How does a nanobody grip a patch that is oily in the middle and acidic along one edge? This site on the DUF3617 family protein from Cereibacter spreads leucines, valines and an isoleucine across strands and loops, beside carboxylates that are costly to bury without a partner. All structures and binding effects described here come from computation, not measurement.

Target sequence: MLRPTLVLLCLVMPALADESPWLGDWAADPDWCAQAGRTGEVPEAPLRITDSEFLGYENRCRITETDPLQILPGAELVLECVAEGESFADARLLVIDAADSMLMLVPGAEPLRLSRCPDGTAAE

Starting nanobody: QLQLVESGGGLVQAGGSLRLSCTASGSTHAMGWFRQGPGKEREFVAVIFRRSGLTYYVDSVKGRFTISRDNAKNTLYLQMNSLKSEDTAVYYCAADRGRDDTEVYWGKGTRVTVSS

Computed backbone of the complex, before any changes:
Amino acid sequence: MLRPTLVLLCLVMPALADESPWLGDWAADPDWCAQAGRTGEVPEAPLRITDSEFLGYENRCRITETDPLQILPGAELVLECVAEGESFADARLLVIDAADSMLMLVPGAEPLRLSRCPDGTAAE
Amino acid sequence: QLQLVESGGGLVQAGGSLRLSCTASGSTHAMGWFRQGPGKEREFVAVIFRRSGLTYYVDSVKGRFTISRDNAKNTLYLQMNSLKSEDTAVYYCAADRGRDDTEVYWGKGTRVTVSS
């Protein structure tokens, strides 16, 4: 028993090492991670999230706002996207539900489960 | 600082419906529902996001529960349909307020009992 309050404080403290776990390359099929050079060009390539850009299939978006969640691991991203020469506002809700697994939600679409791609290529 | 007050709990027969409400004393980024059944850990139920309006549910309640909010009343709702005995729990409203506030705020809870 000794210090359940201390254990609770450790459990409720913010994550120390990874404050932006949604960054990186993410794929609906892990086999698509080998196609990271074609991100944005084909649907069978990973999407890419950086601190300033969201790049997906036929989607090039600047991230104008990142709202990390406290209630769940994840973030809401506010986007300015360009498609077919027109810019528009959009949003993504990202929920990290396992170490290398994320759900992505957009209005009017089914949630998409994504697997984290390894950093860089799978060379070596 | 942020106060959350739940209401709408009660006793209901299996197959029945109940609507929970939670009123917040200030603005929120995300609001949601958690529940704690007898002898169990608190578990996530559903969340809704203020800006996008997107929602997310635990699998066991999908298709039966609907989370919504009324921005004018600063009020969160949980419509619970097709209730099962496994839904018996104290239901807690939870919220966070934004980037520079890393705290999760909790209500005191409202009890839901589903009888067979």
């Amino acid at each position: 028993m000794l210090r359940p309050t201390l254990v609770l404080l450790c459990l409720v403290m913010p994550a120390l090492a990874d404050e932006s776990p949604w960054l990186g390359d993410w794929a609906a099929d892990p086999d698509w991670c080998a196609q990271a050079g074609r991100t944005g060009e084909v649907p069978e390539a990973p999407l890419r999230i950086t601190d300033s850009e969201f790049l997906g299939y036929e989607n090039r978006c600047r991230i104008t706002e990142t709202d990390p969640l406290q209630i769940l691991p994840g973030a809401e991203l506010v986007l300015e996207c360009v498609a077919e020469g027109e810019s528009f506002a959009d949003a993504r809700l990202l929920v990290i539900d396992a170490a290398d697994s994320m759900l992505m939600l957009v209005p009017g679409a089914e949630p998409l489960r994504l697997s984290r791609c390894p950093d860089g290529t799978a060379a070596e | 600082q942020l106060q959350l007050v739940e209401s709408g709990g009660g006793l209901v027969q299996a197959g029945g419906s109940l609507r929970l409400s939670c009123t917040a004393s200030g603005s929120t980024h995300a609001m949601g529902w958690f529940r704690q059944g007898p002898g169990k850990e608190r578990e996530f139920v559903a969340v809704i996001f203020r800006r996008s309006g997107l929602t997310y549910y635990v699998d066991s309640v999908k298709g039966r529960f609907t989370i919504s909010r009324d921005n004018a009343k600063n009020t969160l709702y949980l419509q619970m349909n097709s209730l099962k005995s496994e839904d018996t729990a104290v239901y807690y409203c939870a919220a966070d307020r934004g980037r520079d506030d890393t705290e999760v705020y909790w209500g005191k809870g409202t009890r839901v009992t589903v009888s067979s």

Numbering runs sequentially along each chain, not by an antibody scheme. Initially, binder F34, F44 and V47 cover target I71 and L72, while binder S52 hydrogen-bonds to target E76. Each round modifies the baseline, the best design so far, and is compared with it.

## Round 1: G32L/L54W

G32L/L54W ranks far lower than the start and gives no reliable pose. Binder L54 had rested on target L93, L105 and P107, while binder G32 grazed target I71. Both substitutions add bulk, so crowding at either spot is plausible.

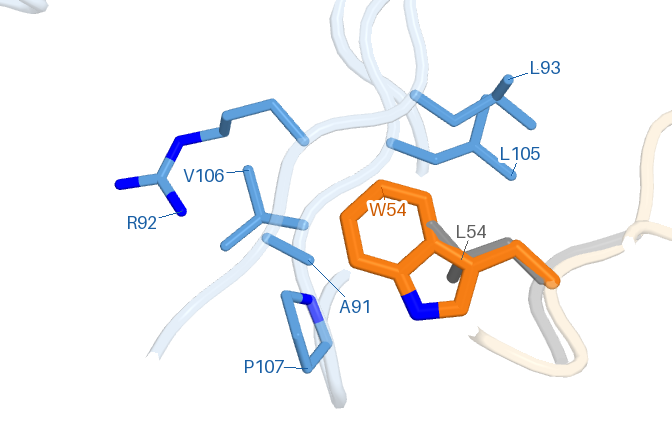
Binder L54W, with the old side chain gray, the new one orange and target residues, including L93, L105 and P107, blue. Dashes in these pictures mark polar contacts in a single prediction; only those that persist from model to model count as bonds in the text.

## Round 2: L54N/R99H

L54N/R99H is a poorer predicted binder. Binder N54 only skims target L93 and L105, and binder H99 loses a faint contact with target D67. A polar amide probably replaces leucine badly on this greasy surface, even though binder R51 gains a salt bridge to target E76.

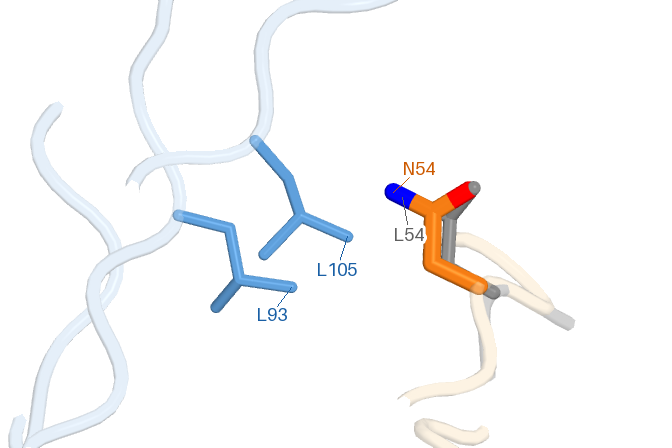
Binder L54N near target L93 and L105, with the old binder laid onto the new pose.

## Round 3: R51N/R99L

R51N/R99L is predicted to be neutral, so the baseline stays. Binder position 51 gives up its salt bridge to target E65, while binder L99 settles against target D67. Either the bridge is worth little or the new packing offsets its loss.

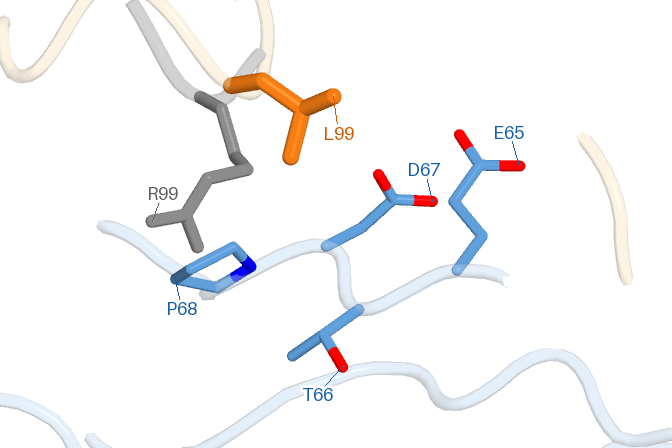
Binder R99L beside target E65, T66, D67 and P68.

## Round 4: R51H/S52T

With R51H/S52T, the ranking hardly moves. Binder H51 trades the bridge to target E65 for packing against target E76. Binder T52 keeps a hydrogen bond to that glutamate but loses the backbone one, and binder R99 now leans on target D67. Neither substitution is kept.

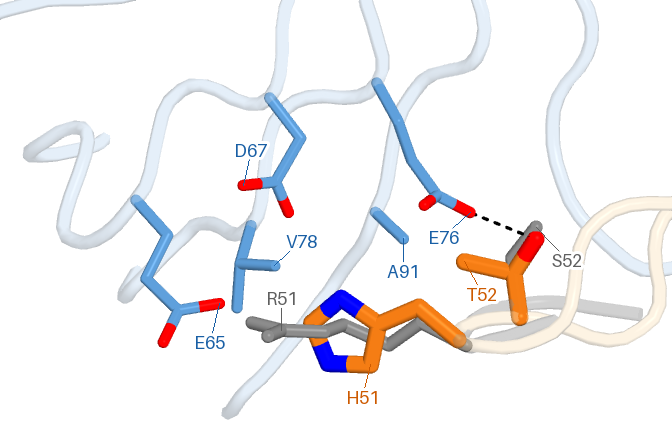
Binder R51H/S52T with target E65, D67, E76, V78 and A91.

## Round 5: G32V/T55W

G32V/T55W is predicted to be deleterious. Binder V32 makes fuller contact with target I71 than glycine did, and binder W55, like threonine, merely brushes target L105. These contacts do not explain the decline.

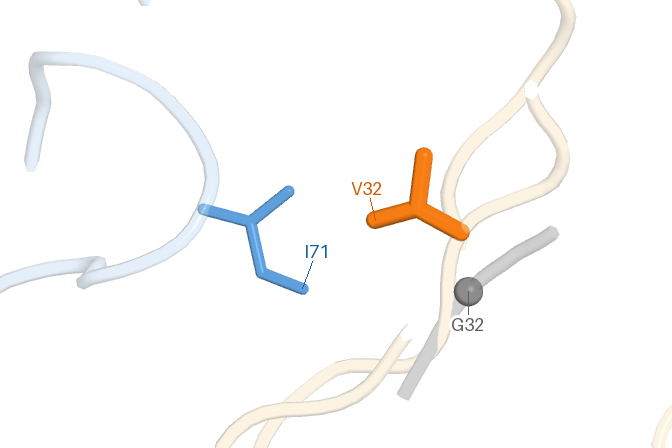
Binder G32V next to target I71.

## Round 6: R51M/Y56L

R51M/Y56L ranks level with the baseline and is set aside. Binder L56 preserves tyrosine's packing against target L103 and L105 and adds V95, suggesting that this patch does not require an aromatic ring. Binder M51 loses the bridge to target E65.

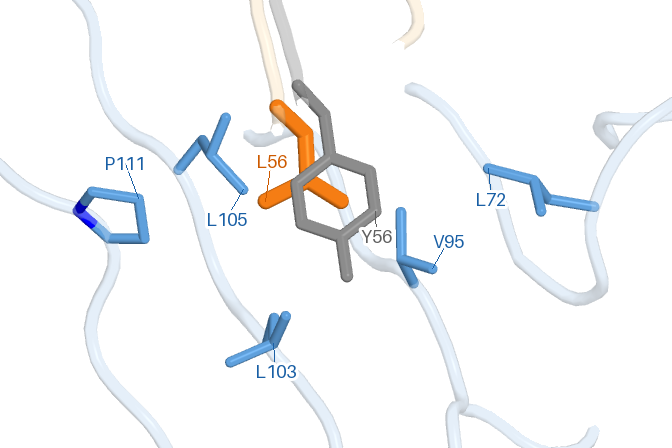
Binder Y56L among target residues including V95, L103 and L105.

## Round 7: D96I/T102Y

D96I/T102Y makes a far poorer predicted binder, with no dependable placement on the target. Binder D96 had hydrogen-bonded to the backbone of target Q70 and I71, which an isoleucine side chain cannot do. That loss is a likely cause, though tyrosine at binder 102, beside target Q70, may contribute.

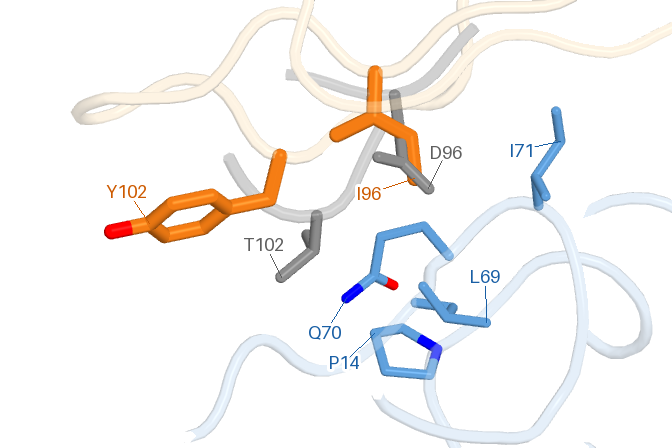
Binder D96I/T102Y laid onto the earlier design's pose, near target L69, Q70 and I71.

## Round 8: H29M/A94M

The H29M/A94M variant ranks lower, and its pose is uncertain. In the baseline, binder H29 lies against target D67 and binder A94 just reaches target I71. Methionine may fit poorly in either place, but the effects cannot be separated.

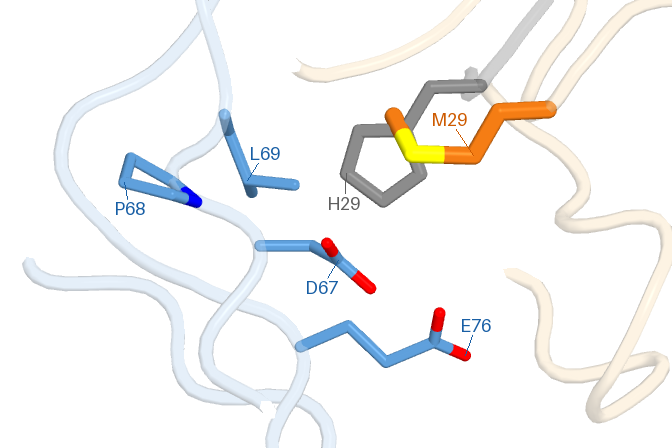
Binder H29M with target D67, P68, L69 and E76.

## Round 9: A30L/T102S

A30L/T102S is a poorer predicted binder. Binder A30 and T102 had only glancing contacts, with target I71 and Q70 respectively. Leucine might overfill the space beside that loop, but there is no trustworthy pose to confirm it.

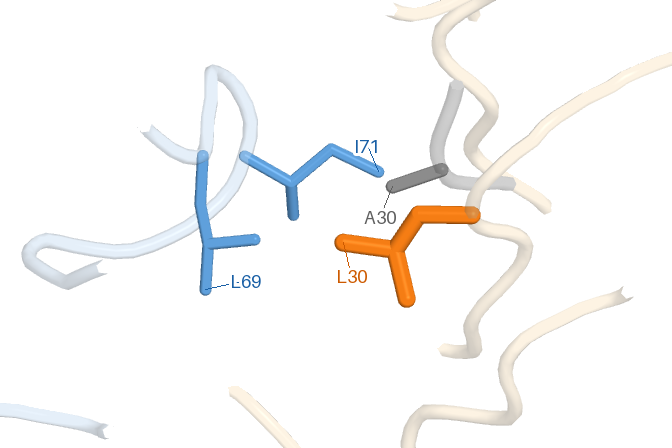
Binder A30L beside target L69 and I71.

## Round 10: F49I/T102I

F49I/T102I ranks far higher and becomes the baseline. Binder I49 retains target L69 and L93 and also reaches E76, while binder I102 packs against target Q70, which threonine only grazed. Binder R51 gains packing and a salt bridge with target E76, and binder L54 adds target A91. Removing the ring may let the surfaces settle closer, although either substitution could drive the gain.

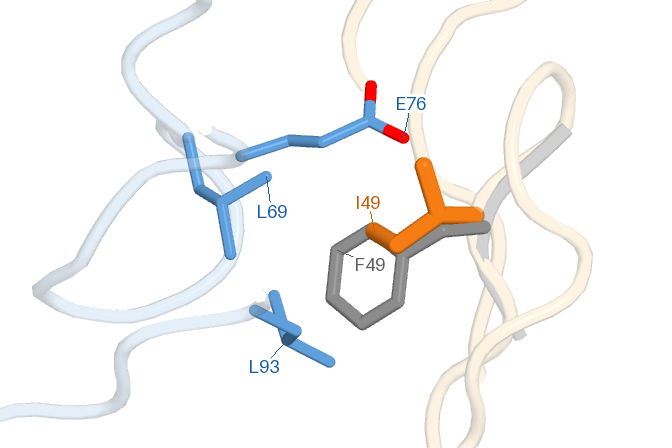
Binder F49I among target L69, E76 and L93.

## Round 11: I49E/R51H

I49E/R51H is predicted to be strongly deleterious. Binder E49 loses target L93 and puts a negative charge beside target E76. Binder H51 lacks arginine's salt bridges to target E65, D67 and E76, and binder H29 loses a hydrogen bond to target E76. Since R51H was tolerated in round 4, repulsion from binder E49 is the likelier cause, though the baseline has since changed.

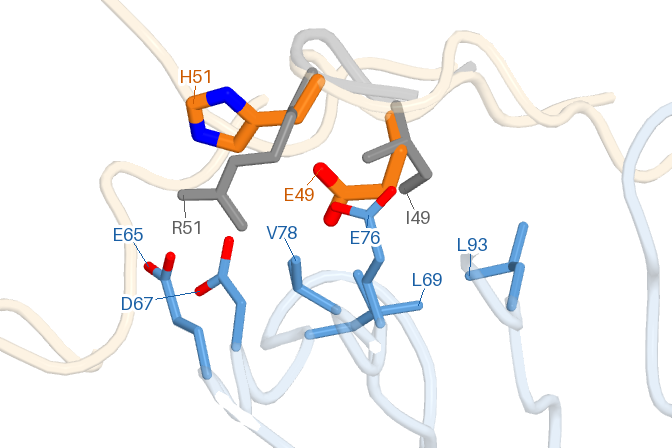
Binder I49E/R51H facing target residues including E65, D67, E76 and L93.

## Round 12: I49L/I102P

I49L/I102P is a better predicted binder, and both substitutions carry forward. Binder L49 still meets target L69, E76 and L93, while binder P102 only brushes target Q70. Binder R51 lets go of target E76, and binder Y56 of target L72. The contacts leave the gain unexplained; leucine may fit more comfortably, or proline may steady its loop.

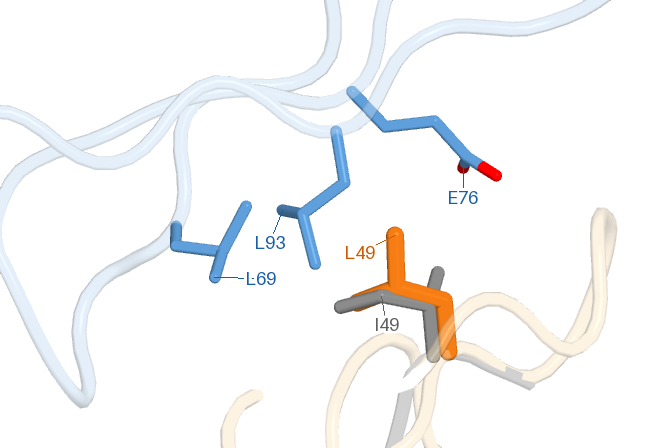
Binder I49L with target L69, E76 and L93.

## Round 13: A94I/D96I

A94I/D96I ranks far lower and cannot be placed with confidence. The binder loses the carboxylate that held the backbone of target Q70 and I71, and gains bulk at position 94 near that loop. The echo of round 7 points toward the missing hydrogen bonds.

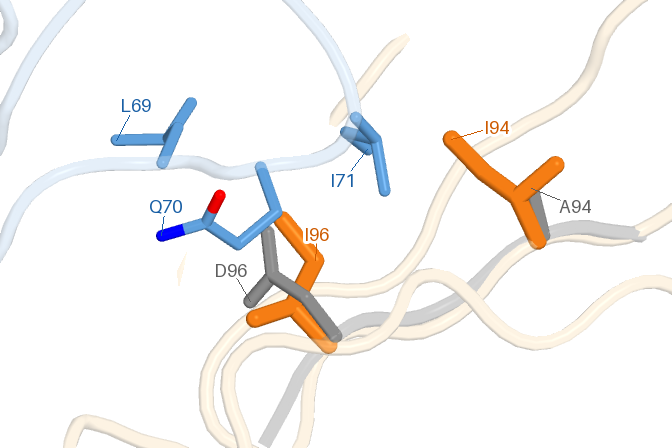
Binder A94I/D96I laid onto the earlier design's pose, beside target L69, Q70 and I71.

## Round 14: H29N/D96W

H29N/D96W yields a much poorer predicted binder, without a reliable pose. Binder H29 had rested against target D67 and E76, and asparagine may not reproduce that fit. At binder 96, tryptophan is probably too large and cannot accept hydrogen bonds as aspartate does.

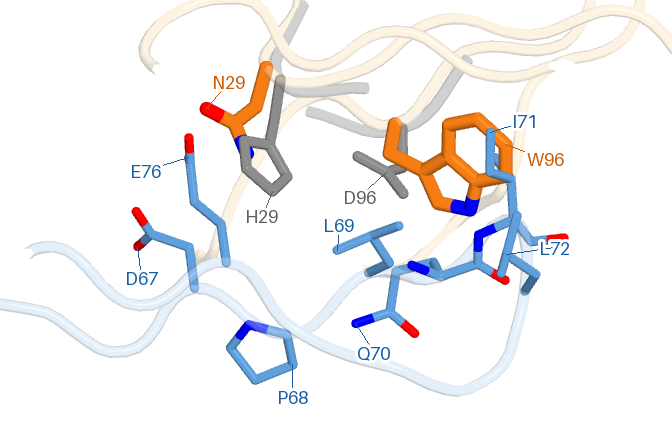
Binder H29N/D96W laid onto the earlier design's pose, near target D67 through L72 and E76.

## Round 15: R51K/T55A

R51K/T55A leaves the ranking about the same and is not adopted. Binder K51 keeps the bridge to target E65 and adds one to D67, but loses arginine's packing on target V78. Binder A55 stays peripheral, near target L105. Either cation seems acceptable along this acidic edge.

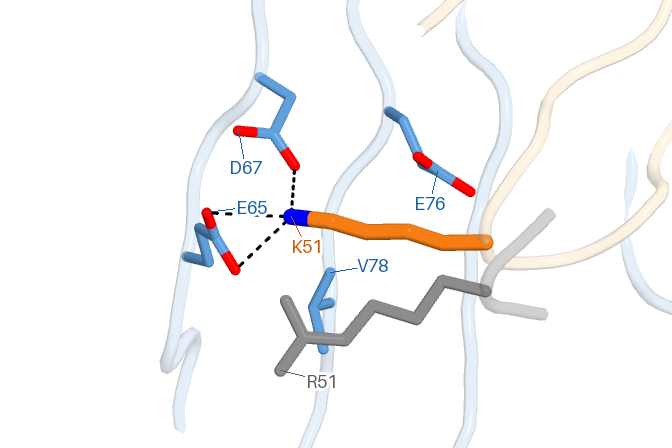
Binder R51K with target E65, D67, E76 and V78.

## Round 16: T55A/E103N

The predicted effect of T55A/E103N is neutral, and the baseline stands. Before and after, binder positions 55 and 103 only skim target L105 and Q70 respectively, so there is probably little to gain or lose.

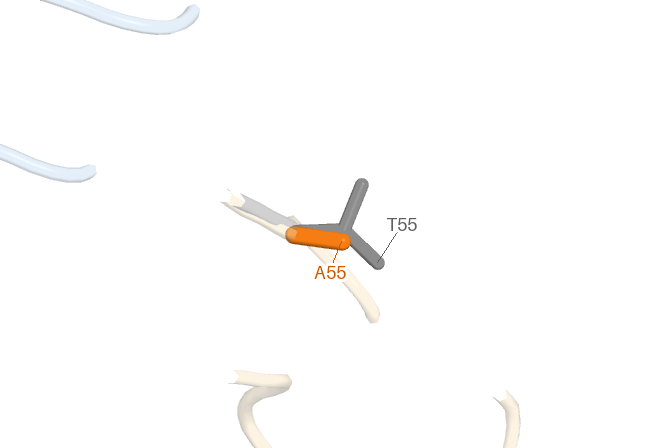
Binder T55A, with no target residue close enough to be drawn.

## Round 17: T55S/R99K

T55S/R99K ranks alongside the baseline without replacing it. Binder K99 forms a salt bridge with target E65, where arginine had paired with target D67, and binder S55 keeps threonine's light touch on target L93 and L105. The neighbouring acids appear to offer comparable partners.

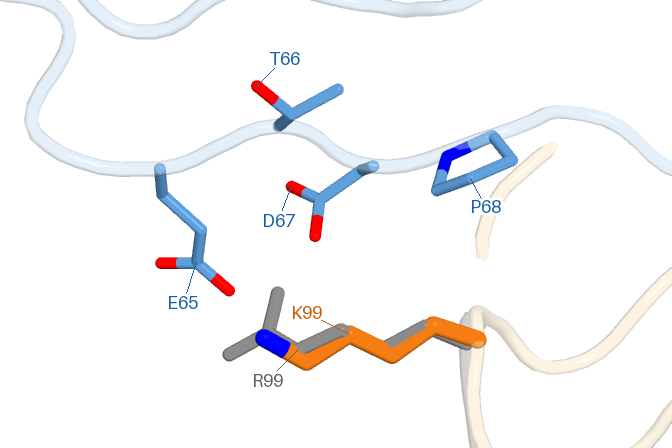
Binder R99K near target E65, T66, D67 and P68.

## Round 18: T55K/D96M

T55K/D96M ranks far lower. Binder M96 packs against target L69, Q70 and I71, but the backbone hydrogen bonds are gone, while binder K55 stays marginal. Target L72 swaps binder V47 for Y56, and binder R99 gains packing on target D67. Nonpolar contact apparently cannot replace aspartate's bonds, though lysine may share the blame.

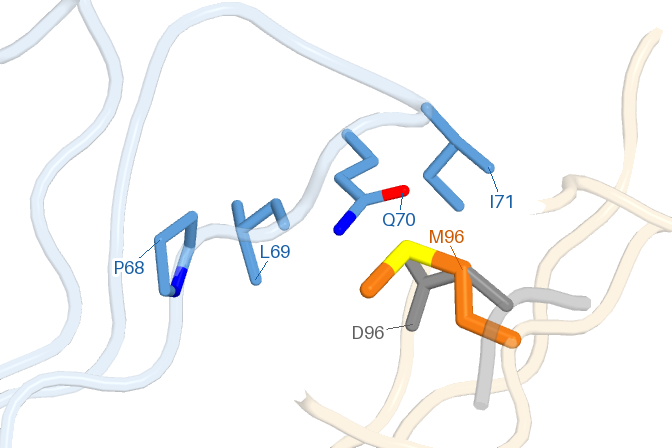
Binder D96M against target P68, L69, Q70 and I71.

## What this target wants

The best design comes from round 12. It carries F49L/T102P relative to the start, ranks far higher than that design and has a confidently predicted interface.

Final nanobody: QLQLVESGGGLVQAGGSLRLSCTASGSTHAMGWFRQGPGKEREFVAVILRRSGLTYYVDSVKGRFTISRDNAKNTLYLQMNSLKSEDTAVYYCAADRGRDDPEVYWGKGTRVTVSS

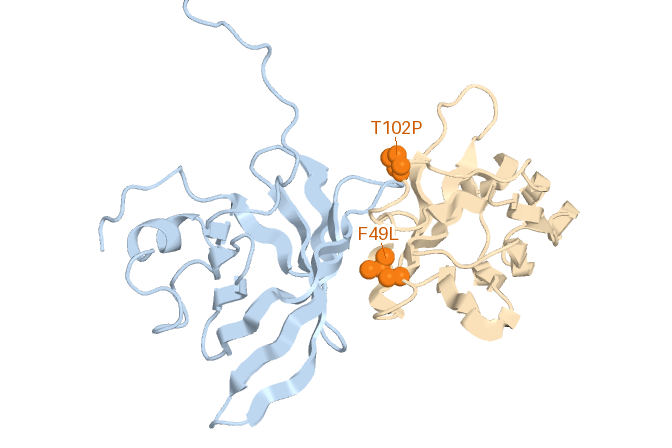
The final complex, with the target pale blue, the binder pale orange and the changed side chains, L49 and P102, as orange spheres.

The predictions favor aspartate at binder 96, hydrogen-bonded to the backbone of target Q70 and I71. Every variant with a hydrophobic replacement ranks far lower, although each also carries a second substitution. Around this anchor, binder A30, F34, F44, V47 and V104 cover the target's L69 to L72 loop. Enlarging the binder's small residues at 30, 32 or 94 appears only in lower-ranking designs.

On the target's nonpolar face, the favored choices are leucine at binder 49, against target L69 and L93, and leucine at binder 54, against target L93, L105 and P107. The gains at binder 49 always come with changes at 102, so L49 and P102 are best kept together. Tyrosine or leucine serves at binder 56. Variants with tryptophan or asparagine at binder 54 fare worse.

The acidic edge looks more forgiving. Serine or threonine at binder 52 can hydrogen-bond to target E76, and the salt bridges from binder 51 and 99 can shift with little predicted effect. What the predictions discourage there is a negative charge at binder 49, right beside target E76.